# Side-chain swaps in a minibinder against a bacterial CRISPR-associated protein

A phenylalanine on a helix is the landmark of this site on a bacterial CRISPR-associated protein. Beside it lies a strand, with acidic residues nearby. The structures and binding effects described here are all calculated, with none measured.

Target sequence: MVRQVYSEMERCHSNKNTTWFVTRHAGAQEWAFDEGLKVDQVVDHLDTDEVKKGDIVIGSLPVNMVASLNEKGVRYFHLILQIPREMRGKHLSADRMRSFGARIEEYVVVKRTKKIVDNDINENFAR

Starting 93-residue helical binder: SSEEEIEEIAREYEERLRELIEGGYTEKAKERAAIIFAILLLRIKGVDKEVVDEIMDLIWEGRYGEVIEKARELAEKFPRFRKAYERLRRVLQ

Predicted starting complex, target first:
Amino acid sequence: MVRQVYSEMERCHSNKNTTWFVTRHAGAQEWAFDEGLKVDQVVDHLDTDEVKKGDIVIGSLPVNMVASLNEKGVRYFHLILQIPREMRGKHLSADRMRSFGARIEEYVVVKRTKKIVDNDINENFAR
Amino acid sequence: SSEEEIEEIAREYEERLRELIEGGYTEKAKERAAIIFAILLLRIKGVDKEVVDEIMDLIWEGRYGEVIEKARELAEKFPRFRKAYERLRRVLQ
């Protein structure tokens, strides 16, 4: 089972680039194995100083961190998961990840310019 | 992401491996063990990317026994991995 997104990741994966998976959940790692995702390192907390241009980051990061990574030439894939309310905070097995619709999608986040933000757009507009 | 995290993961998967072995699913247990060792090794700092790539290739090729043997070698090099490796290896014996 190969998604278009997974195929793009495989084309970008190389011996010179590190693919980071940022997750606290071993079940997410197991899910990634089952899905055929190539991952080089797993961390609970991403040290952005260790991430280099050309690297790939998979996770659920704050938009400001994603914007910073994108600016330095790092590709970001967001882990999308719809956890039922009653299951939040509970153990995430690979089977649960699959049943909750786990998938990844590539995103680019761009920080707005200061002049536009200061004059015309309230900071909570994006909500 | 510490030695404590690695041990917690190993304890969680130990029970699943034991269930497979007791149910007679020995070959499935070897497959899951190889994947579990890879899961743990991806959290160990200092494991070379080439070693990670080799392990991933072996898993993709279904060569789980070879992954388990490489995990033994890596347990000798990385004390943080050794305790988890020994815990899981006992179930497979």
């Amino acid at each position: 089972m190969v998604r278009q997104v997974y195929s793009e990741m495989e084309r970008c994966h190389s011996n010179k680039n590190t693919t980071w998976f940022v997750t606290r959940h071993a079940g997410a790692q197991e899910w990634a194995f089952d899905e055929g995702l190539k991952v080089d390192q797993v961390v609970d907390h991403l040290d952005t100083d260790e991430v280099k241009k050309g690297d790939i980051v998979i996770g659920s990061l704050p938009v400001n961190m994603v914007a910073s990574l994108n600016e330095k030439g790092v590709r970001y894939f967001h882990l999308i998961l719809q956890i039922p309310r009653e299951m939040r905070g509970k153990h995430l097995s690979a089977d649960r990840m699959r049943s909750f619709g786990a998938r990844i999608e590539e995103y680019v986040v761009v920080k707005r310019t200061k002049k536009i933000v200061d004059n015309d757009i309230n900071e909570n507009f994006a909500r | 992401s510490s030695e404590e995290e690695i041990e917690e993961i190993a304890r969680e998967y130990e029970e699943r491996l034991r269930e497979l072995i007791e149910g007679g699913y020995t070959e499935k247990a070897k497959e899951r063990a190889a994947i579990i060792f890879a899961i743990l090794l991806l959290r160990i700092k200092g494991v070379d990317k080439e070693v990670v790539d080799e392990i991933m290739d072996l898993i993709w090729e279904g060569r789980y026994g070879e992954v388990i043997e490489k995990a033994r070698e890596l347990a000798e090099k990385f004390p943080r991995f050794r305790k988890a490796y020994e815990r899981l290896r006992r179930v497979l014996q």

Each round makes one or two swaps in the template, meaning the best binder so far, and is judged against it.

## Round 1: methionine 56 to phenylalanine

This swap in the binder's third helix is computed to be favorable. Methionine touches only the target's landmark, Phe33, while the ring also reaches Leu37 and Lys38, probably burying more nonpolar surface. Binder Val52 gains contact with target Asp40. Phe56 joins the template.

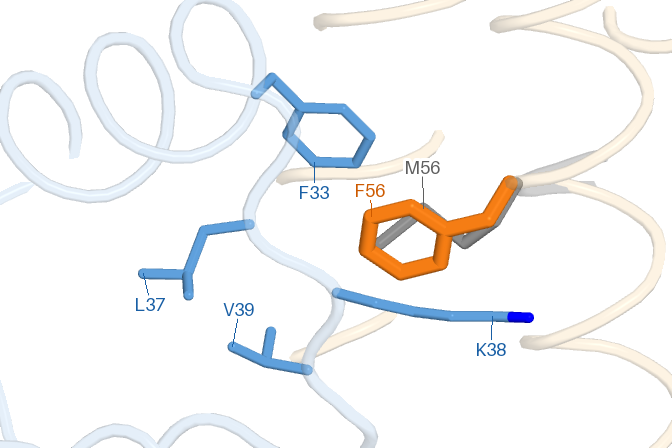
Methionine 56 (old, gray) to phenylalanine (new, orange), with target Phe33, Leu37, Lys38 and Val39 in blue. Throughout, dashed lines are the polar contacts of just the one model drawn; some don't hold up in repeat predictions, and the text doesn't count them.

## Round 2: leucine 42 to histidine, arginine 43 to asparagine

The pair is far less likely to bind, by the model, which cannot place it reliably. In the second helix, Leu42 rests against target Phe33 and Val42, and Arg43 forms a salt bridge with target Asp44. Histidine is more polar and asparagine shorter and uncharged, so either could be responsible.

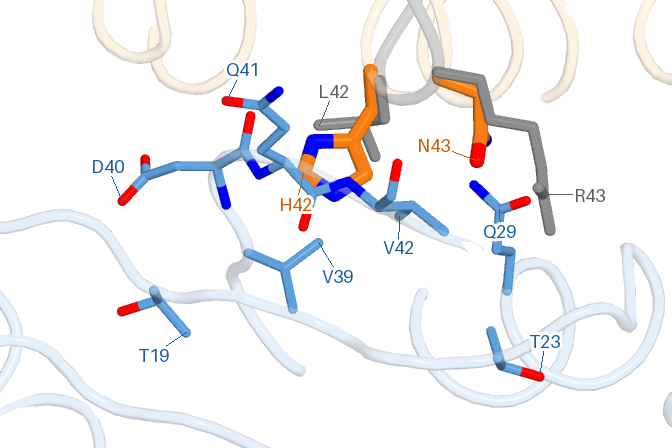
Leucine 42 to histidine and arginine 43 to asparagine, overlaid on the template's pose near target Gln29 and Val42.

## Round 3: lysine 49 to arginine

Predicted binding is sharply reduced. Arginine keeps this third-helix position's salt bridge to target Asp40, but trades a hydrogen bond to His13 for one to the Asn15 backbone. Binder Ala38, Ile39 and Leu42 all leave target Phe33, suggesting that the larger head group disturbs the wider fit.

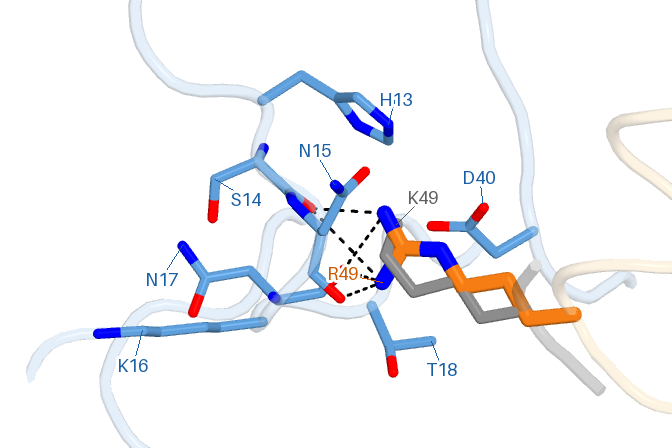
Lysine 49 to arginine beside target His13, Asn15 and Asp40.

## Round 4: glutamate 12 to aspartate, isoleucine 39 to tyrosine

Together these are predicted to be severely damaging. On the first helix, Asp12 still touches target His91 but loses the hydrogen bond. On the second, Tyr39 gives up target Glu30 and a backbone hydrogen bond to Gln29, bonding to the Phe33 backbone instead. The binder repositions, perhaps to accommodate the ring.

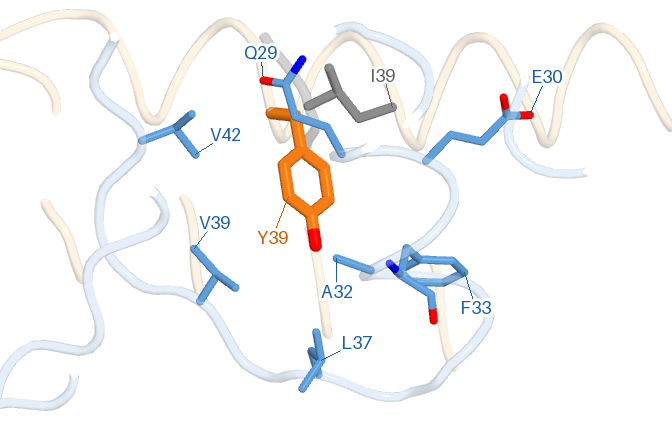
Isoleucine 39 to tyrosine near target Gln29, Glu30 and Phe33.

## Round 5: aspartate 53 to tyrosine

This third-helix swap is computed to be highly unfavorable. Tyrosine removes a negative charge near target Asp40 and hydrogen-bonds to Asp40 and His13. However, the salt bridge to target Lys38 goes, and binder Ile39 and Leu42 lose target Phe33. The new bonds apparently cannot offset those losses.

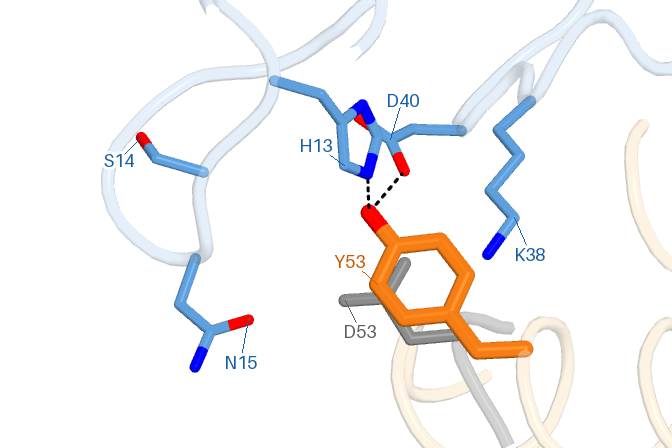
Aspartate 53 to tyrosine among target His13, Lys38 and Asp40.

## Round 6: arginine 43 to asparagine

The variant is expected to be a much weaker binder, and it finds no dependable placement. Arg43 hydrogen-bonds to the target's Gln29 and Thr23 backbone, lies against Val42 and pairs with Asp44. Asparagine probably lacks the reach and charge for this. The swap alone could account for round 2.

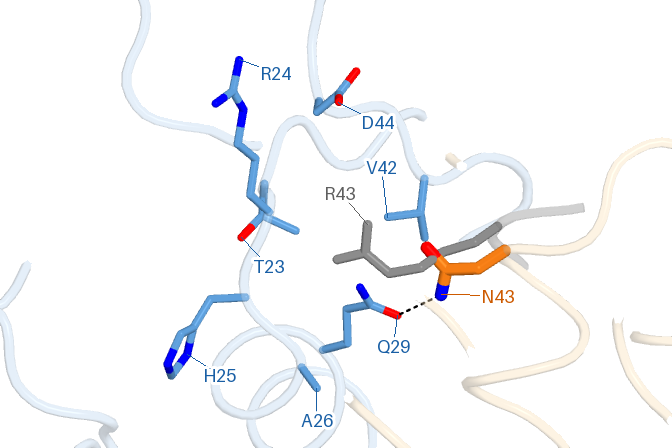
Arginine 43 to asparagine near target Thr23, Gln29 and Asp44.

## Round 7: isoleucine 39 to histidine, aspartate 53 to leucine

Predicted binding is greatly reduced, and the docking becomes uncertain. Histidine puts a polar ring where isoleucine meets target Gln29, Glu30 and Phe33, while leucine cannot pair with target Lys38. Their effects cannot be separated.

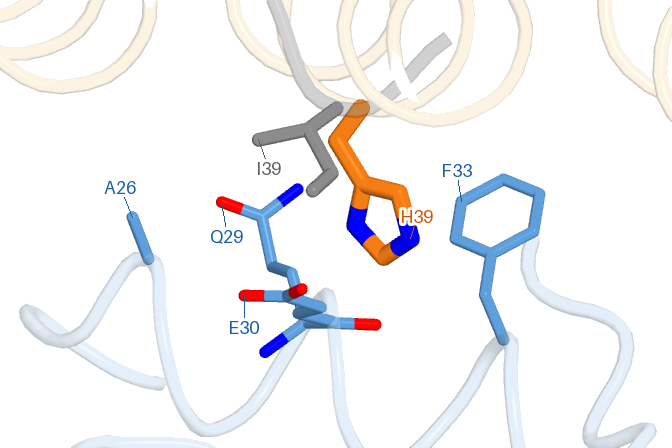
Isoleucine 39 to histidine, superimposed on the template's pose near target Gln29, Glu30 and Phe33.

## Round 8: leucine 42 to serine, tryptophan 60 to arginine

The model makes this combination less likely to bind. Ser42 hydrogen-bonds to target Gln29 but loses leucine's nonpolar contacts and its backbone pairing with target Val42. Third-helix position 60 moves from target Lys38 to Phe33, and the binder settles differently. Losing two hydrophobic side chains plausibly loosens the fit.

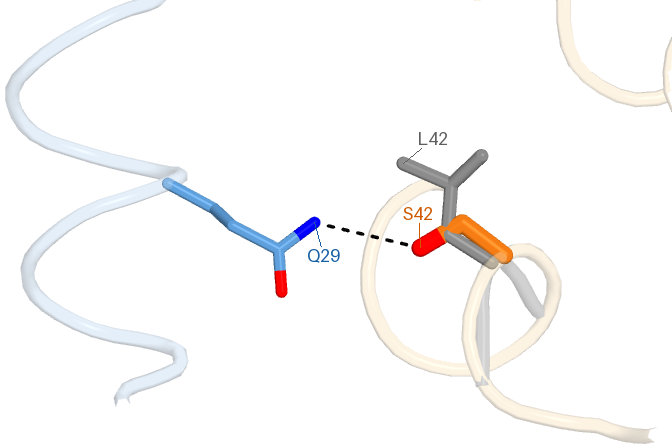
Leucine 42 to serine beside target Gln29, with the old binder overlaid on the new pose.

## Round 9: isoleucine 35 to valine, phenylalanine 56 to methionine

These swaps are computed to be unfavorable. Both smaller residues still touch target Phe33, but position 56 loses target Leu37 and Lys38. Undoing round 1 could explain the result, leaving the effect of Val35 unknown.

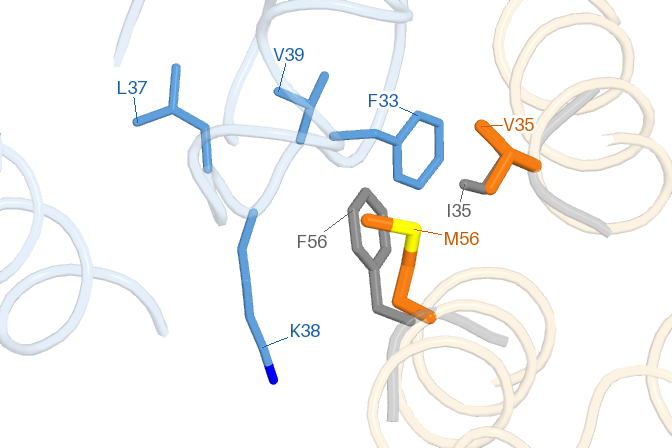
Phenylalanine 56 to methionine and isoleucine 35 to valine around target Phe33, Leu37 and Lys38.

## Round 10: isoleucine 39 to serine

A much weaker binder is expected. Of isoleucine's target partners, Gln29, Glu30 and Phe33, serine retains only Gln29. Binder Arg43 also loses its hydrogen bond to that glutamine, so the larger side chain may help seat the whole second helix.

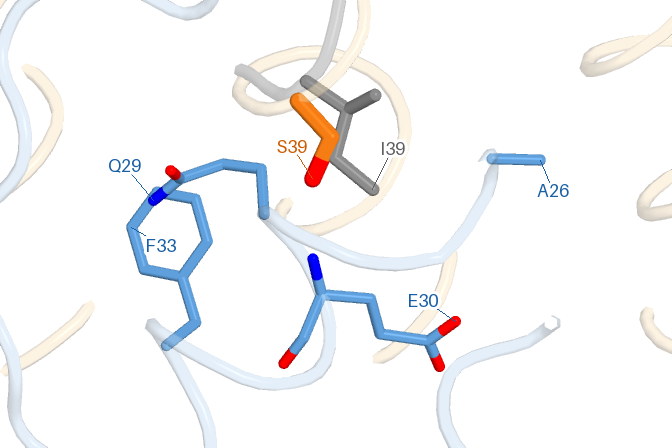
Isoleucine 39 to serine facing target Gln29, Glu30 and Phe33.

## Round 11: isoleucine 35 to leucine, valine 91 to isoleucine

This pair is predicted to be advantageous. On the second helix, Leu35 keeps target Phe33 and adds Glu30, while fifth-helix position 91 makes no lasting target contact with either residue. Binder Leu42 gains a backbone hydrogen bond to target Gln41, although salt bridges from binder Arg16 to target Glu30 and binder Arg32 to target Asp34 disappear. Leucine's shape may fit better, but an indirect effect of Ile91 is possible. Both enter the template.

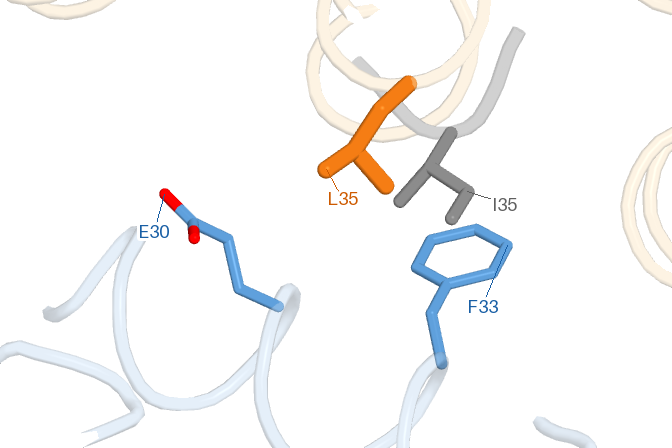
Isoleucine 35 to leucine against target Glu30 and Phe33.

## Round 12: aspartate 48 to proline, tryptophan 60 to tyrosine

Predicted binding is heavily reduced. Loop position 48 has no persistent target contact before or after, and position 60 exchanges target Gly36 for Phe33. The binder moves, and its Ile39 loses the backbone bond to target Gln29. Either a stiffer loop or a smaller ring might cause this.

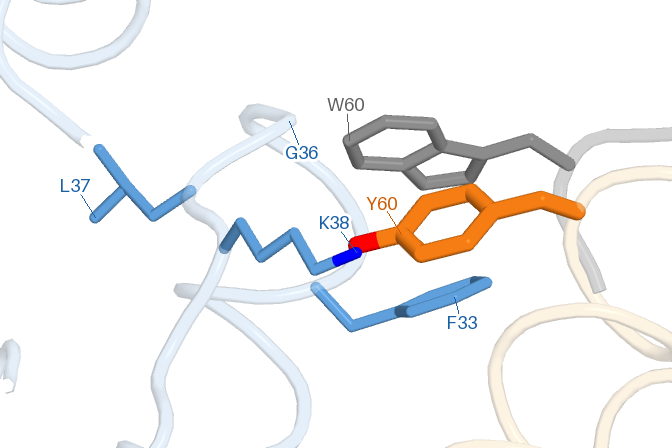
Tryptophan 60 to tyrosine near target Phe33 and Gly36.

## Round 13: lysine 49 to proline

Proline here is predicted to be very damaging. Lysine bonds to the target's His13 and the Ser14 and Asn17 backbones, and pairs with Asp40. Proline keeps none of this, and the binder changes position. It lacks a charged tip and may also distort the helix.

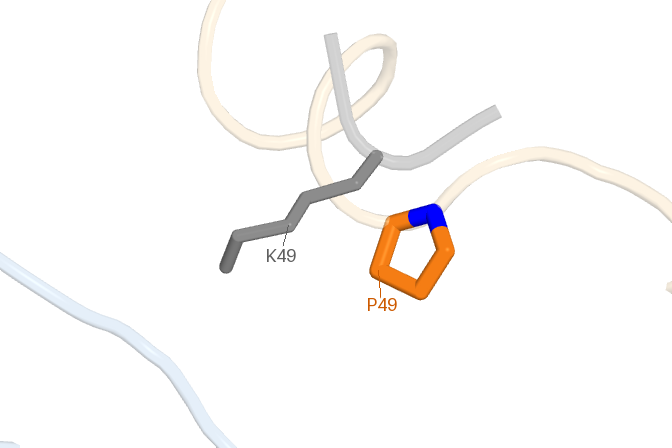
Lysine 49 to proline, with the old binder overlaid on the new pose and no target residue near enough to draw.

## Round 14: aspartate 53 to glutamate, phenylalanine 56 to arginine

This variant is expected to be a stronger binder. Arg56 keeps contact with target Phe33 and Lys38 and adds a hydrogen bond to the target's Val39 backbone, while binder Trp60 takes over target Leu37. Glu53 remains near the like-charged target Asp40. Arginine's long stem and polar tip seem to suit this mixed surface, though neither swap is tested alone. Both are carried into the template.

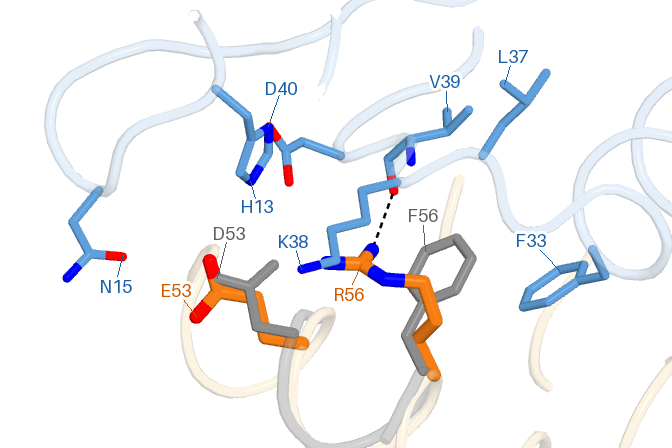
Phenylalanine 56 to arginine and aspartate 53 to glutamate near target Phe33, Lys38, Val39 and Asp40.

## Round 15: glutamate 12 to aspartate, arginine 32 to phenylalanine

The combination is computed to be unfavorable. Glu12 only grazes target His91, and aspartate falls short of it. Second-helix Arg32 pairs with target Glu30, whereas phenylalanine finds no partner. That lost salt bridge is a plausible cause, though binder Trp60 also loses its hold on target Phe33 and Leu37.

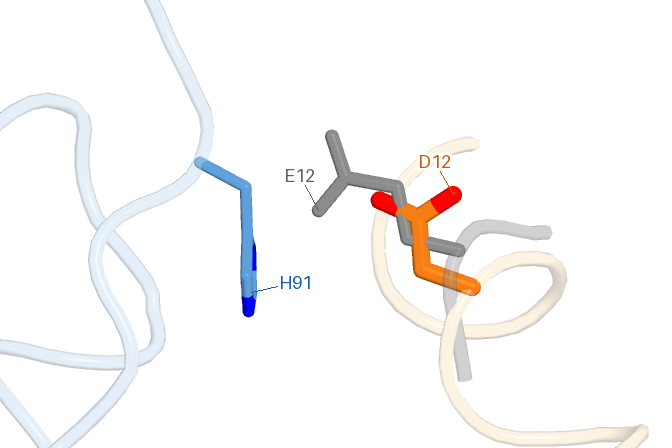
Glutamate 12 to aspartate near target His91.

## Round 16: isoleucine 39 to phenylalanine, arginine 56 to phenylalanine

With both rings, the design is less likely to bind, by the model. Phe39 gains target Phe33 but loses Ala26, and Phe56 gives up the target's Lys38 and Val39 backbone. Binder Ala38 and Leu42 lose target Phe33, hinting at crowding around it.

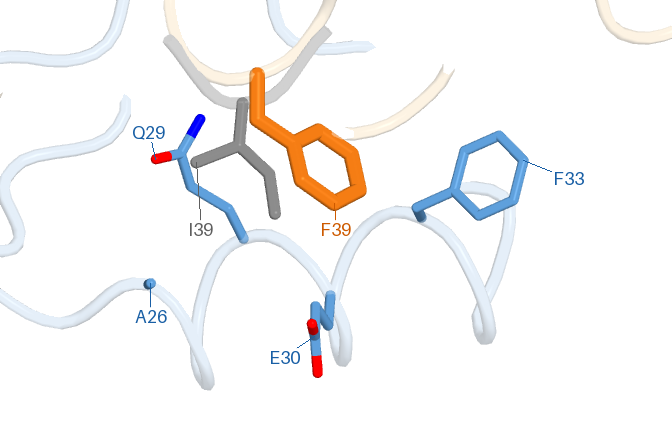
Isoleucine 39 to phenylalanine among target Ala26, Gln29, Glu30 and Phe33.

## Round 17: lysine 45 to leucine

The swap is predicted to be severely damaging, with no trustworthy binding arrangement. Lys45, in the loop after the second helix, forms a salt bridge with target Glu50 that leucine cannot make. That contact alone may not explain so large an effect.

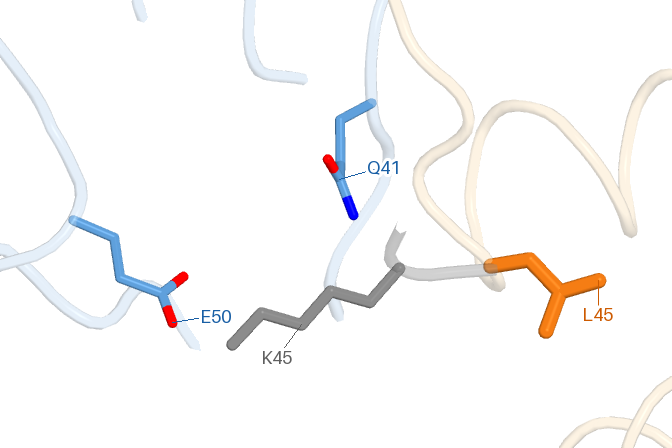
Lysine 45 to leucine, overlaid on the template's pose near target Gln41 and Glu50.

## Round 18: leucine 42 to phenylalanine, arginine 56 to isoleucine

These changes are computed to be strongly unfavorable and leave the binder's position unresolved. Phenylalanine may be too bulky for leucine's space between target Phe33 and Val42, and isoleucine's side chain cannot hydrogen-bond to the target's Val39 backbone.

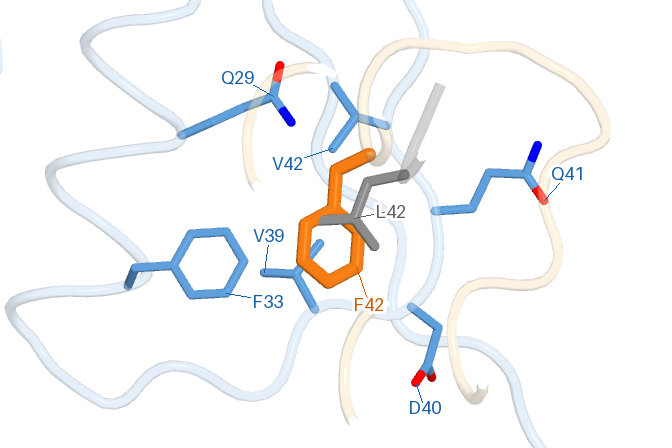
Leucine 42 to phenylalanine, superimposed on the template's pose near target Phe33, Asp40 and Val42.

## Round 19: isoleucine 39 to methionine, lysine 49 to serine

The result is expected to be a far weaker binder. Met39 keeps target Gln29 and Glu30 but loses Ala26. Ser49 only brushes target Asn15 and Asp40, without lysine's salt bridge or hydrogen bonds. That looks like the larger loss, although methionine may contribute.

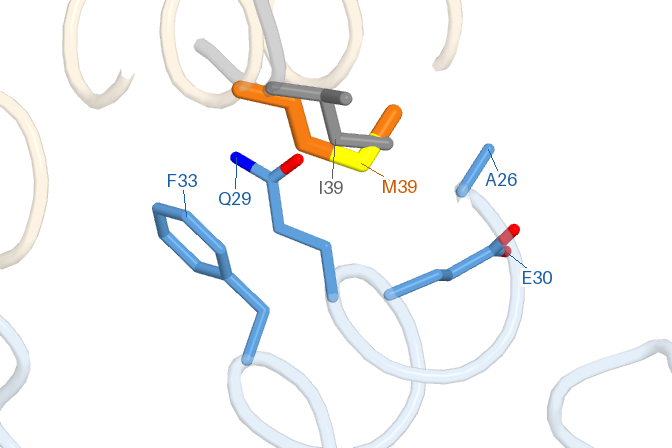
Isoleucine 39 to methionine near target Ala26, Gln29 and Glu30.

## The resulting design

The best design is the template from round 14, carrying Leu35, Glu53, Arg56 and Ile91. Its predicted binding is greatly improved over the start, and its interface is modelled with confidence.

Final sequence: SSEEEIEEIAREYEERLRELIEGGYTEKAKERAALIFAILLLRIKGVDKEVVEEIRDLIWEGRYGEVIEKARELAEKFPRFRKAYERLRRILQ

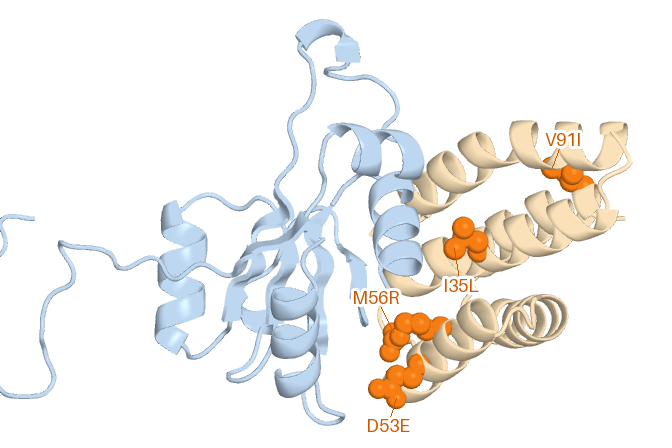
The final complex, with the target pale blue, the binder pale orange and side chains that differ from the start as orange spheres.

## What this target wants

The predictions favor aliphatic side chains along the binder's second helix: Leu35 and Leu42 against target Phe33, and Ile39 against target Ala26, Gln29 and Glu30. Leu42 also pairs its backbone with target Val42. On the third helix, they favor Arg56, alongside Glu53, for touching target Phe33 while bonding to the Val39 backbone, with binder Trp60 covering the neighboring loop.

Around this core, they favor long, positive side chains facing the target's acids: Arg43 for Asp44, Lys45 for Glu50, Lys49 for Asp40 and probably Arg32 for Glu30. Charge alone is insufficient, since arginine at 49 is predicted to bind much more weakly than lysine.

The changes to avoid are shortening or neutralizing those basic residues, putting tyrosine at 53, and placing serine or rings at 39 or 42, although most evidence at those last two positions comes from paired swaps.